The target was the small acid-soluble spore protein Tlp from Alkalicoccobacillus, one of a class of small proteins found in bacterial spores; the sequence used may be a single domain.

Target sequence: MANPDNRTDNAQKIKEIINHTEQKINETEHFIAAHGDEMDDHDKQDITDKNKRRETSINSLRHEIEDES

The site was mostly helical, running from Lys13 to Arg54, with a short loop at Glu38, Met39 and Asp40. It was rich in charge: acids such as Glu27, Asp43 and Asp46 lay among bases such as Lys24, Lys50 and Arg54, with Phe31 and Ile47 offering greasy surface. The binder was an antibody Fv, numbered sequentially along each chain, heavy and light.

Starting heavy and light chains: VH: QVQLVQSGAEVKETGESLNISCKVSGNSLKDDVISWVRQMPGNGLEWMGRIVPENSDTNYRPSFQGHVTISADKSTSTAYLQWRSLKASDTAMYYCARGILIETKRRILYGPILIWGQGTMVTVSS VL: EIVMTQSPLTLPVTPGAPASISCRSSQSLVDIYGMTFLDWYLQKPGQSPQLLIYLVSSRYSGVPDRFSGSGSGTDFTLKISRVEAEDVGVYYCMQNGNLPDFGQGTRLEIK

Predicted starting complex, target first:
């Protein structure tokens, strides 16, 4: 039996990208939580802004998976 | 989750070249830092160097500078550790490992090494 | 290069007993912004290393509460409140500054 077409492989690739990006959000959130008092507020804001961009990217990728169902 | 899959074990002779690989799942190395760590038989862990694949910024422990080359290919999400000429003392287990690059307007931070590959055993006979 | 010195090098422990591993650095691990970059790893027999603690005292996801890290400046400690059989392996501290350095490792053994 042939494997699923490129659509199935694309969905799996997208899920992996989402998981990788979520891990980065979690890692940086925990980093700030662990030592936020030691960090300059501007550095914390830069990290938070990057994570907002990561969240937007994840949301877009999740919609791509839903459309490919 | 995110996985690092390394190339298979190698048996080589001194003077031969070698390139071992580390493929990172997720199809992107953005904000990744890939480190290489050596563990000689019966010994502890030894950090060798790292690469930021997004811009190819590379740092080596001085003792490895010039002996190995660390590189990455973003299109295949793969990092490499390369020797032009192996020595018997290169016999070891080699791990690749991933951390996150944390970059702000005024500083670069290297997050902890979080995810490790399964290791590549390299055996070099003289 | 920062020399990381662990003690003891071998630590036999009765199951259920506490364990304590010391890590000392040859210079302060506090950077110019006041952050301290000291991590702990466990390598179980036949396995790749795994992160336990980062930034001195922060447990990585999934690490049991019986593991704790503490210390400052040049002196750091990893504690296991009640050792379990699954904790067997070699523990490494690592300074995670500009160019990381590992300690020599502490082998935890069940006696």
């Amino acid at each position: 039996m042939a494997n699923p077409d490129n659509r199935t492989d694309n969905a799996q690739k997208i899920k992996e990208i989402i998981n990788h990006t979520e891990q980065k959000i979690n890692e940086t959130e925990h980093f700030i939580a662990a030592h936020g008092d030691e960090m300059d507020d501007h550095d914390k804001q830069d990290i938070t802004d990057k994570n907002k961009r990561r969240e937007t990217s994840i949301n877009s990728l999740r919609h791509e998976i839903e459309d490919e169902s | 989750q995110v996985q690092l899959v390394q190339s298979g074990a190698e048996v080589k002779e001194t003077g031969e070249s070698l390139n071992i690989s580390c493929k990172v799942s997720g199809n992107s190395l953005k904000d990744d830092v890939i480190s290489w760590v050596r563990q000689m038989p019966g010994n502890g862990l030894e950090w060798m160097g790292r690469i930021v694949p997004e811009n190819s910024d590379t740092n080596y422990r001085p003792s490895f500078q010039g002996h190995v080359t660390i590189s990455a290919d973003k299109s295949t999400s793969t990092a490499y550790l390369q020797w032009r000429s192996l020595k018997a003392s290169d016999t070891a287990m080699y791990y690749c490992a991933r951390g996150i690059l944390i970059e702000t307007k005024r500083r670069i931070l290297y997050g902890p090494i979080l995810i490790w590959g399964q290791g590549t055993m390299v055996t070099v006979s003289s | 290069e920062i020399v990381m010195t662990q003690s003891p090098l071998t630590l036999p422990v009765t199951p259920g007993a506490p364990a304590s591993i010391s890590c000392r650095s040859s210079q302060s691990l506090v950077d110019i912004y006041g952050m301290t970059f000291l991590d702990w790893y466990l390598q179980k027999p036949g396995q790749s290393p795994q992160l336990l603690i980062y930034l001195v005292s922060s447990r990585y996801s999934g690490v049991p509460d019986r593991f704790s890290g503490s210390g400052s400046g040049t002196d750091f400690t990893l504690k296991i409140s009640r050792v379990e059989a699954e904790d067997v392996g070699v523990y490494y501290c690592m300074q995670n500054g500009n160019l990381p350095d590992f300690g020599q490792g502490t082998r935890l053994e069940i006696k």

Both the structures and the verdicts below came from computation; nothing was measured at the bench. The starting design served as the first reference. Its heavy chain supplied most of the modelled contacts, and its light chain covered Phe31, His35 and Met39.

The first mutant carried heavy Arg106 to Lys, in CDR-H3. It underperformed the reference in silico. Arg106 had lain against target Asp40 and Asp43 and formed salt bridges with both; the pose of Lys106 was too uncertain to show what replaced them. Since lysine keeps the positive charge, charge alone was probably not enough, and arginine's larger charged group may suit this pair of acids better. The reference stood.

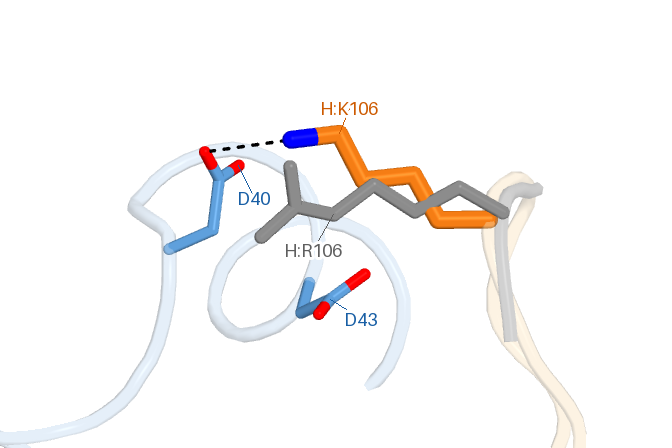
Heavy Arg106 to Lys beside target Asp40 and Asp43, with the old side chain in gray, the new one in orange and the target in blue. Each close-up shows one of several predicted models, with close polar atoms joined by dashes; the text follows the consensus of the predictions, so the two can differ.

The next mutant combined heavy Lys30 to Gln, in CDR-H1, with heavy Arg106 to Ile. It was predicted to bind more weakly than the reference, which was kept. Lys30 had made a backbone hydrogen bond to target Lys24 while its side chain sat near the like-charged Lys50. Arg106 had paired with Asp40 and Asp43, and isoleucine has no charge to offer them, a likely part of the loss. The pair was not separated, and the mutant's own contacts could not be read reliably.

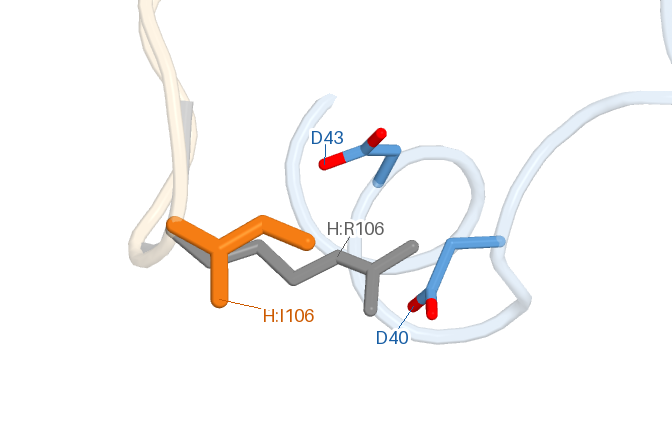
Heavy Arg106 to Ile, with target Asp40 and Asp43.

Light Gly34 to Ser, in CDR-L1, came next. In silico it performed about as well as the reference, which was retained. Both glycine and serine only grazed target Glu38, so the added hydroxyl probably found little to do. The backbone hydrogen bond from light Leu55 to target His35 disappeared from the model without a clear cost.

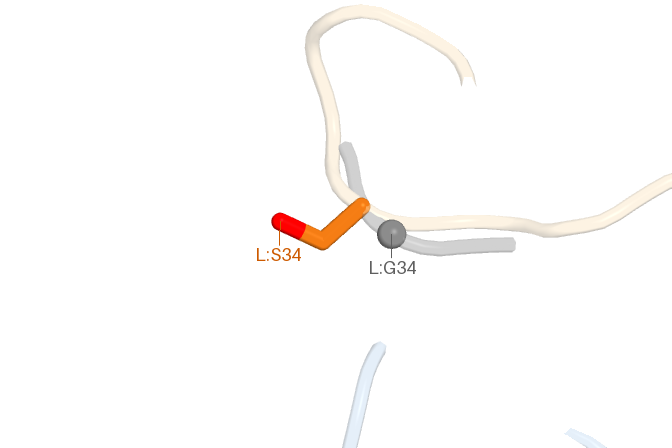
Light Gly34 to Ser, with no target residue close enough to be drawn.

Two heavy-chain substitutions followed together: Asp32 to Gly in CDR-H1 and Arg106 to Gln in CDR-H3. This mutant underperformed in silico, and the reference did not change. Asp32 had hydrogen-bonded to target His20 and formed a salt bridge with Lys24, while Arg106 had bridged Asp40 and Asp43. Glycine has no side chain to replace the first set, and glutamine has no charge for the second. Either loss could have mattered; the uncertain model did not say which.

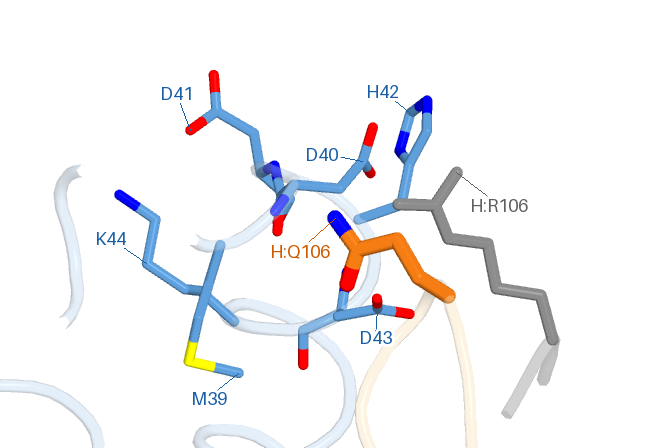
Heavy Arg106 to Gln laid onto the earlier design's pose, near target Asp40, Asp43 and neighboring residues.

Another mutant paired heavy Gly26 to Tyr, in CDR-H1, with heavy Ile100 to Glu, in CDR-H3. Weaker binding than the reference was predicted, so the reference stayed. Gly26 had been only lightly in touch with target Glu16, Ile17 and His20, and Ile100 had rested against Lys24. A glutamate might have been expected to suit Lys24 on charge, so the old contacts do not explain the result, and the two substitutions cannot be told apart.

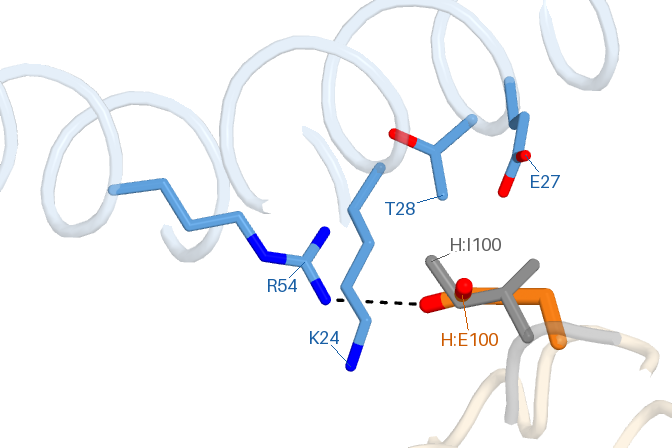
Heavy Ile100 to Glu, with target Lys24, Glu27, Thr28 and Arg54.

Heavy Arg107 to Asn, also in CDR-H3, was tested alone. The mutant fell short of the reference in silico and was not carried forward. Arg107 had lain against target Asp43. Asparagine is shorter and uncharged, so it probably suited that acid less well, although its modelled position was not dependable.

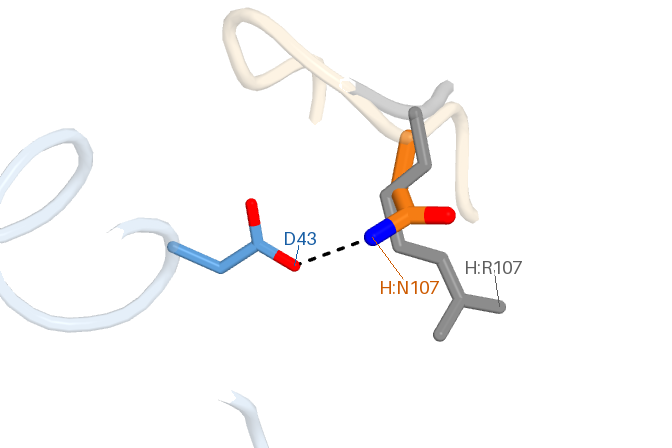
Heavy Arg107 to Asn, with target Asp43.

The following mutant changed two CDR-H3 residues, heavy Thr104 to Pro and heavy Leu109 to Ile. It was predicted to bind more weakly, leaving the reference in place. Thr104 had hydrogen-bonded to target Asp43 and touched Asp43, Asp46 and Ile47; Leu109 had covered Phe31. Proline lacks threonine's hydroxyl, which may have contributed, but the share owed to Leu109 to Ile remained unknown.

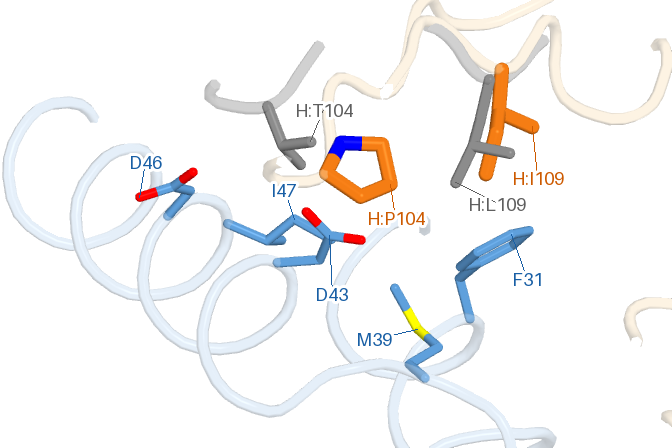
Heavy Thr104 to Pro and Leu109 to Ile laid onto the earlier design's pose, with target Phe31, Asp43, Asp46 and Ile47 among the residues drawn.

Heavy Ile115 to Val, near the end of CDR-H3, gave a mutant level with the reference in silico, and the reference was kept. Isoleucine had made only slight contact with target Gln23, and valine held no steady contact at all. With so little at stake there, a small trim of a greasy side chain would be expected to matter little.

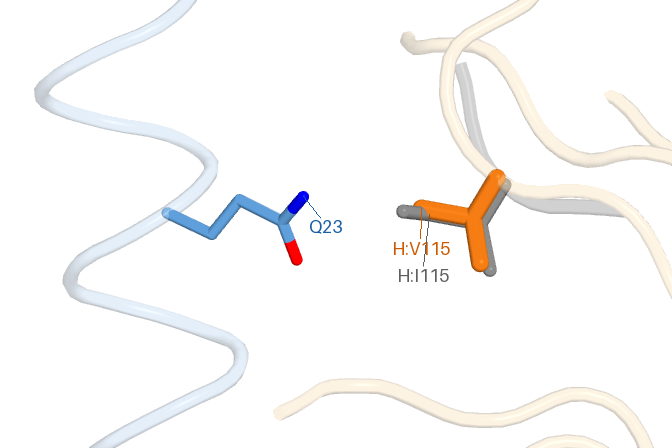
Heavy Ile115 to Val, with target Gln23.

In CDR-H1, heavy Asp31 to Gly was made alone. This mutant underperformed in silico, and the reference remained. Asp31 had touched target Lys24 and formed salt bridges with Lys50 and Arg54. Glycine cannot supply that negative charge, which probably accounts for much of the loss, though the mutant's pose was not trustworthy enough to confirm it.

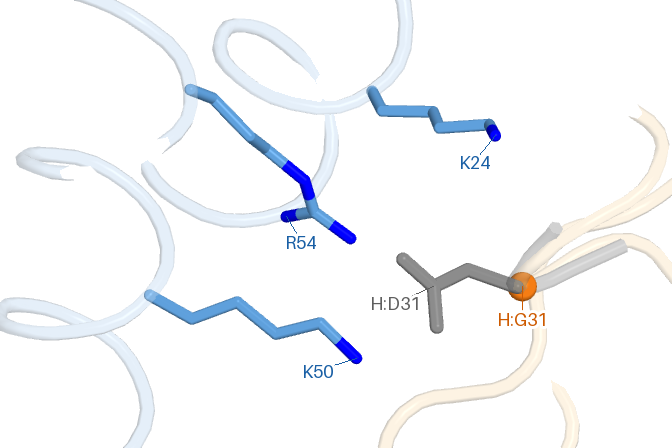
Heavy Asp31 to Gly, with target Lys24, Lys50 and Arg54.

Two CDR-H1 substitutions were then combined, heavy Gly26 to Ser and heavy Lys30 to Thr. The mutant outperformed the reference in silico and became the new reference. Ser26 now rested on target His20, where Gly26 had made only glancing contact, and heavy Ser28 gained contact with Ile17. Thr30 kept the backbone hydrogen bond to Lys24 but no longer placed a positive charge near Lys50, which may have helped. Heavy Asp31 lost its contact with Lys24, and light Leu55 its backbone hydrogen bond to His35. Credit belongs to the pair, not to either substitution alone.

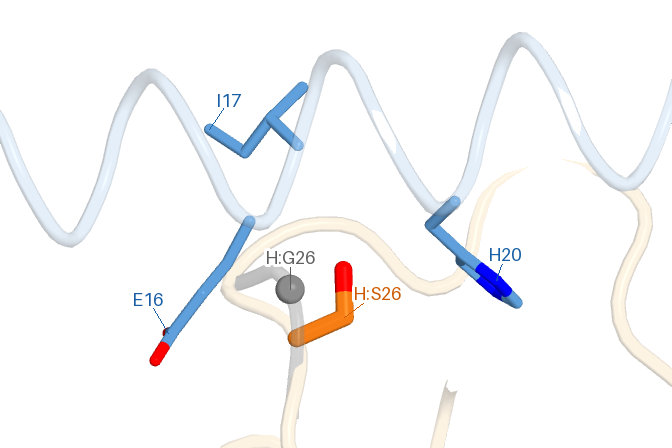
Heavy Gly26 to Ser, with target Glu16, Ile17 and His20.

On this new reference, heavy Thr104 to Ser was joined by light Tyr33 to Glu, in CDR-L1. The result was predicted to bind more weakly and was set aside. Thr104 still hydrogen-bonded to target Asp43 and touched Asp46 and Ile47, while Tyr33 had skimmed Glu38. Serine keeps a hydroxyl but loses a methyl group, and glutamate brings a negative charge towards an acid. Either might have hurt, and no clear pose settled the matter.

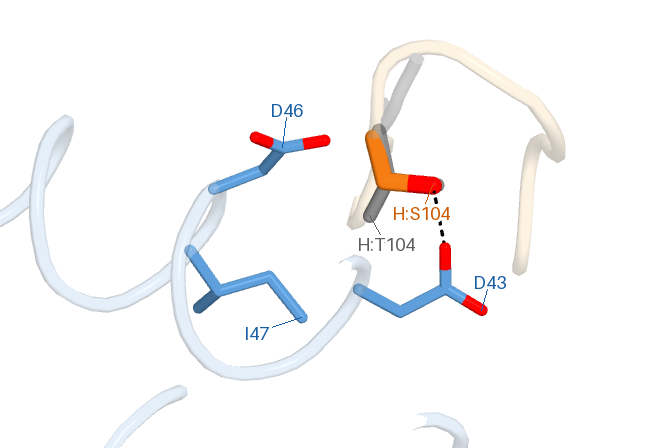
Heavy Thr104 to Ser, with target Asp43, Asp46 and Ile47.

Heavy Thr104 to Arg was tested by itself. It too underperformed the reference in silico, and was dropped. Threonine's contacts with target Asp43, Asp46 and Ile47 were the ones at risk. Arginine's positive charge might have seemed welcome beside two acids, so its much greater size is the likelier problem, though the model gave no reliable view of the new side chain.

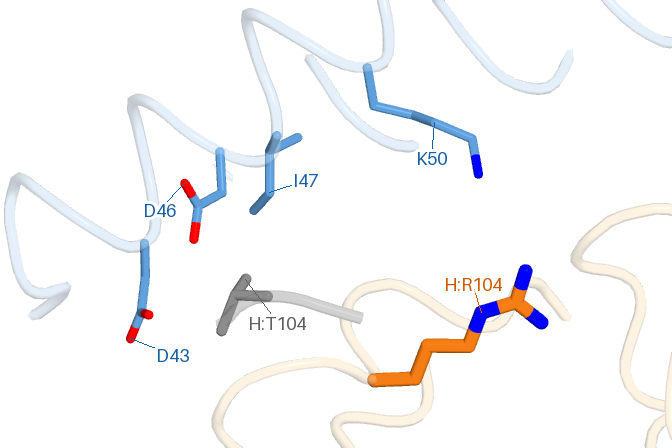
Heavy Thr104 to Arg laid onto the earlier design's pose, with target Asp43, Asp46, Ile47 and Lys50.

At the same position, heavy Thr104 to Trp fared far worse in silico than the reference, which was again retained. Threonine had combined a hydrogen bond to target Asp43 with close contact to Asp46 and Ile47. Tryptophan is very bulky and probably could not be accommodated in threonine's place; its contacts could not be assigned with confidence.

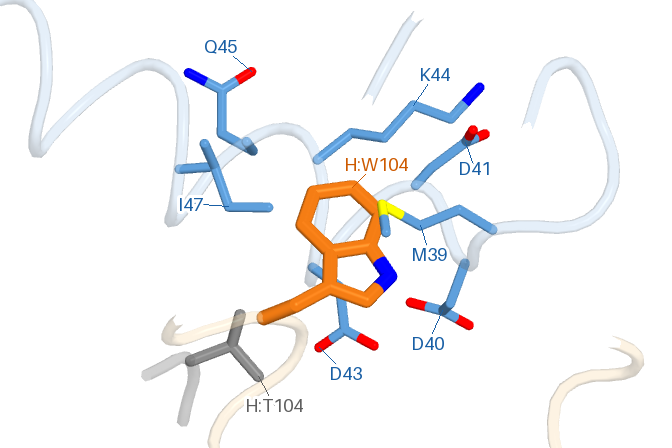
Heavy Thr104 to Trp laid onto the earlier design's pose, with target Asp43, Ile47 and surrounding residues.

Heavy Ser26 to Thr returned to CDR-H1. In silico this mutant matched the reference, so Ser26 was kept. Both side chains rested on target His20. They share a hydroxyl and differ by one methyl group, which apparently added little.

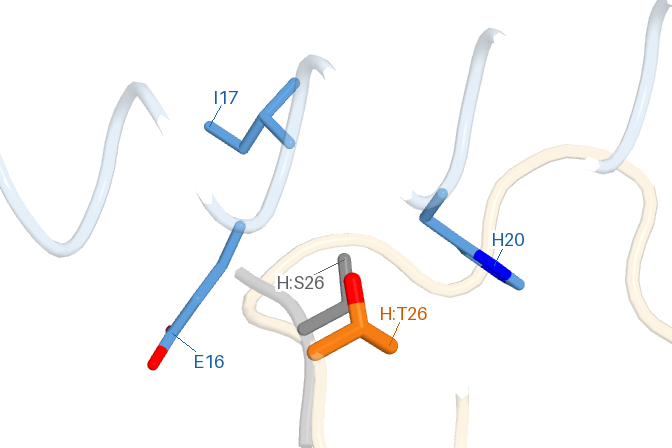
Heavy Ser26 to Thr, with target Glu16, Ile17 and His20.

Next came heavy Leu109 to Phe, in CDR-H3. The mutant was predicted to bind more tightly than the reference and replaced it. Leu109 had touched only target Phe31; Phe109 reached Phe31, Met39 and Asp43. The larger aromatic ring probably covered more of this greasy patch. Light Phe37 also gained contact with Phe31, while light Met35 lost its own and heavy Arg98 no longer touched His20.

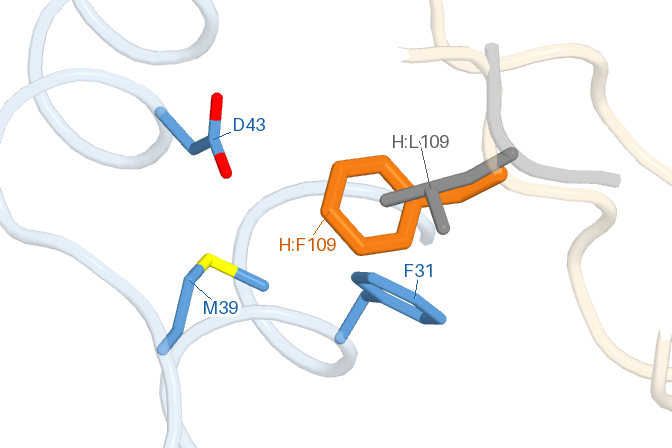
Heavy Leu109 to Phe, with target Phe31, Met39 and Asp43.

Light Leu55 to Thr, in CDR-L2, was made on that reference. It outperformed it in silico and was carried forward. Leu55 had covered target Phe31, Ala34 and His35; Thr55 kept the last two but gave up Phe31. Heavy Pro112 now touched Phe31, light Tyr54 met His30, and light Thr36 formed a backbone hydrogen bond to Glu38, while heavy Phe109 lost Met39. The smaller side chain may have let its neighbors settle closer, but the contacts do not prove it.

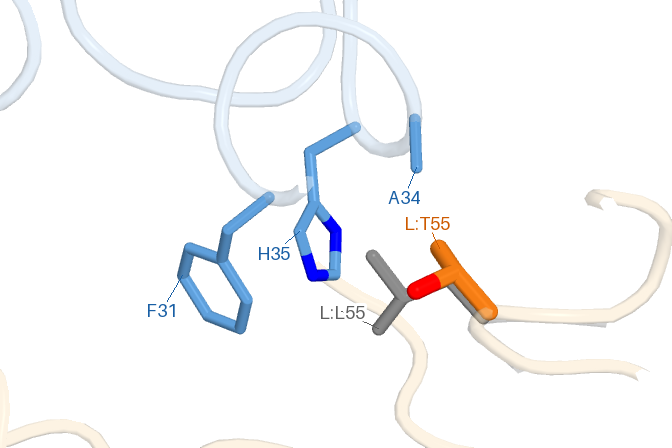
Light Leu55 to Thr, with target Phe31, Ala34 and His35.

This last mutant was the best overall, with much tighter predicted binding than the starting design. It carried heavy Gly26 to Ser, Lys30 to Thr and Leu109 to Phe, plus light Leu55 to Thr.

Final heavy and light chains: VH: QVQLVQSGAEVKETGESLNISCKVSSNSLTDDVISWVRQMPGNGLEWMGRIVPENSDTNYRPSFQGHVTISADKSTSTAYLQWRSLKASDTAMYYCARGILIETKRRIFYGPILIWGQGTMVTVSS VL: EIVMTQSPLTLPVTPGAPASISCRSSQSLVDIYGMTFLDWYLQKPGQSPQLLIYTVSSRYSGVPDRFSGSGSGTDFTLKISRVEAEDVGVYYCMQNGNLPDFGQGTRLEIK

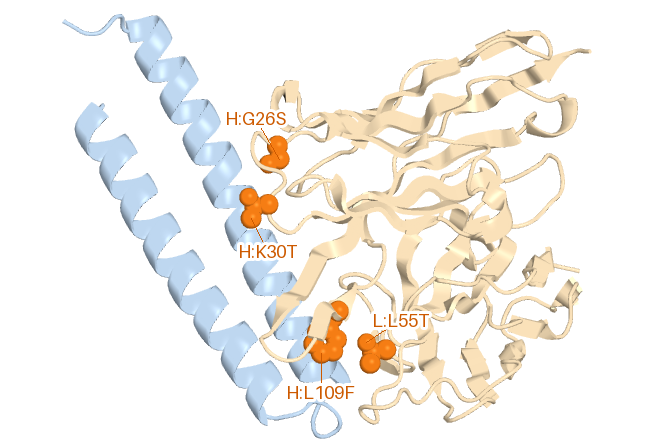
The whole final complex, target in pale blue and binder in pale orange, with the side chains that differ from the start as orange spheres.

Taken together, the predictions favored a binder that answers this target's charges and covers Phe31. In CDR-H1, heavy Asp31 should stay acidic for Lys50 and Arg54. Asp32 probably should too, though it was changed only alongside Arg106. Position 26 favored a small hydroxyl residue against His20, serine and threonine being equivalent; tyrosine failed only in company with another change. Threonine at position 30 did well together with Ser26, while glutamine there was never tested alone.

In CDR-H3, heavy Arg106 should remain arginine for Asp40 and Asp43, since even lysine was predicted to be weaker, and Arg107 was preferred to asparagine beside Asp43. Position 104 wants threonine: arginine and especially tryptophan were disfavored, and proline and serine did poorly in combinations. Position 109 favored a large aromatic side chain over leucine against Phe31.

On the light chain, threonine at position 55 was preferred to leucine beside Ala34 and His35. The changes tried at light Gly34 and heavy Ile115 made little difference. What to avoid, above all, is stripping the charges that face Asp40, Asp43, Lys50 and Arg54, or forcing bulk into position 104.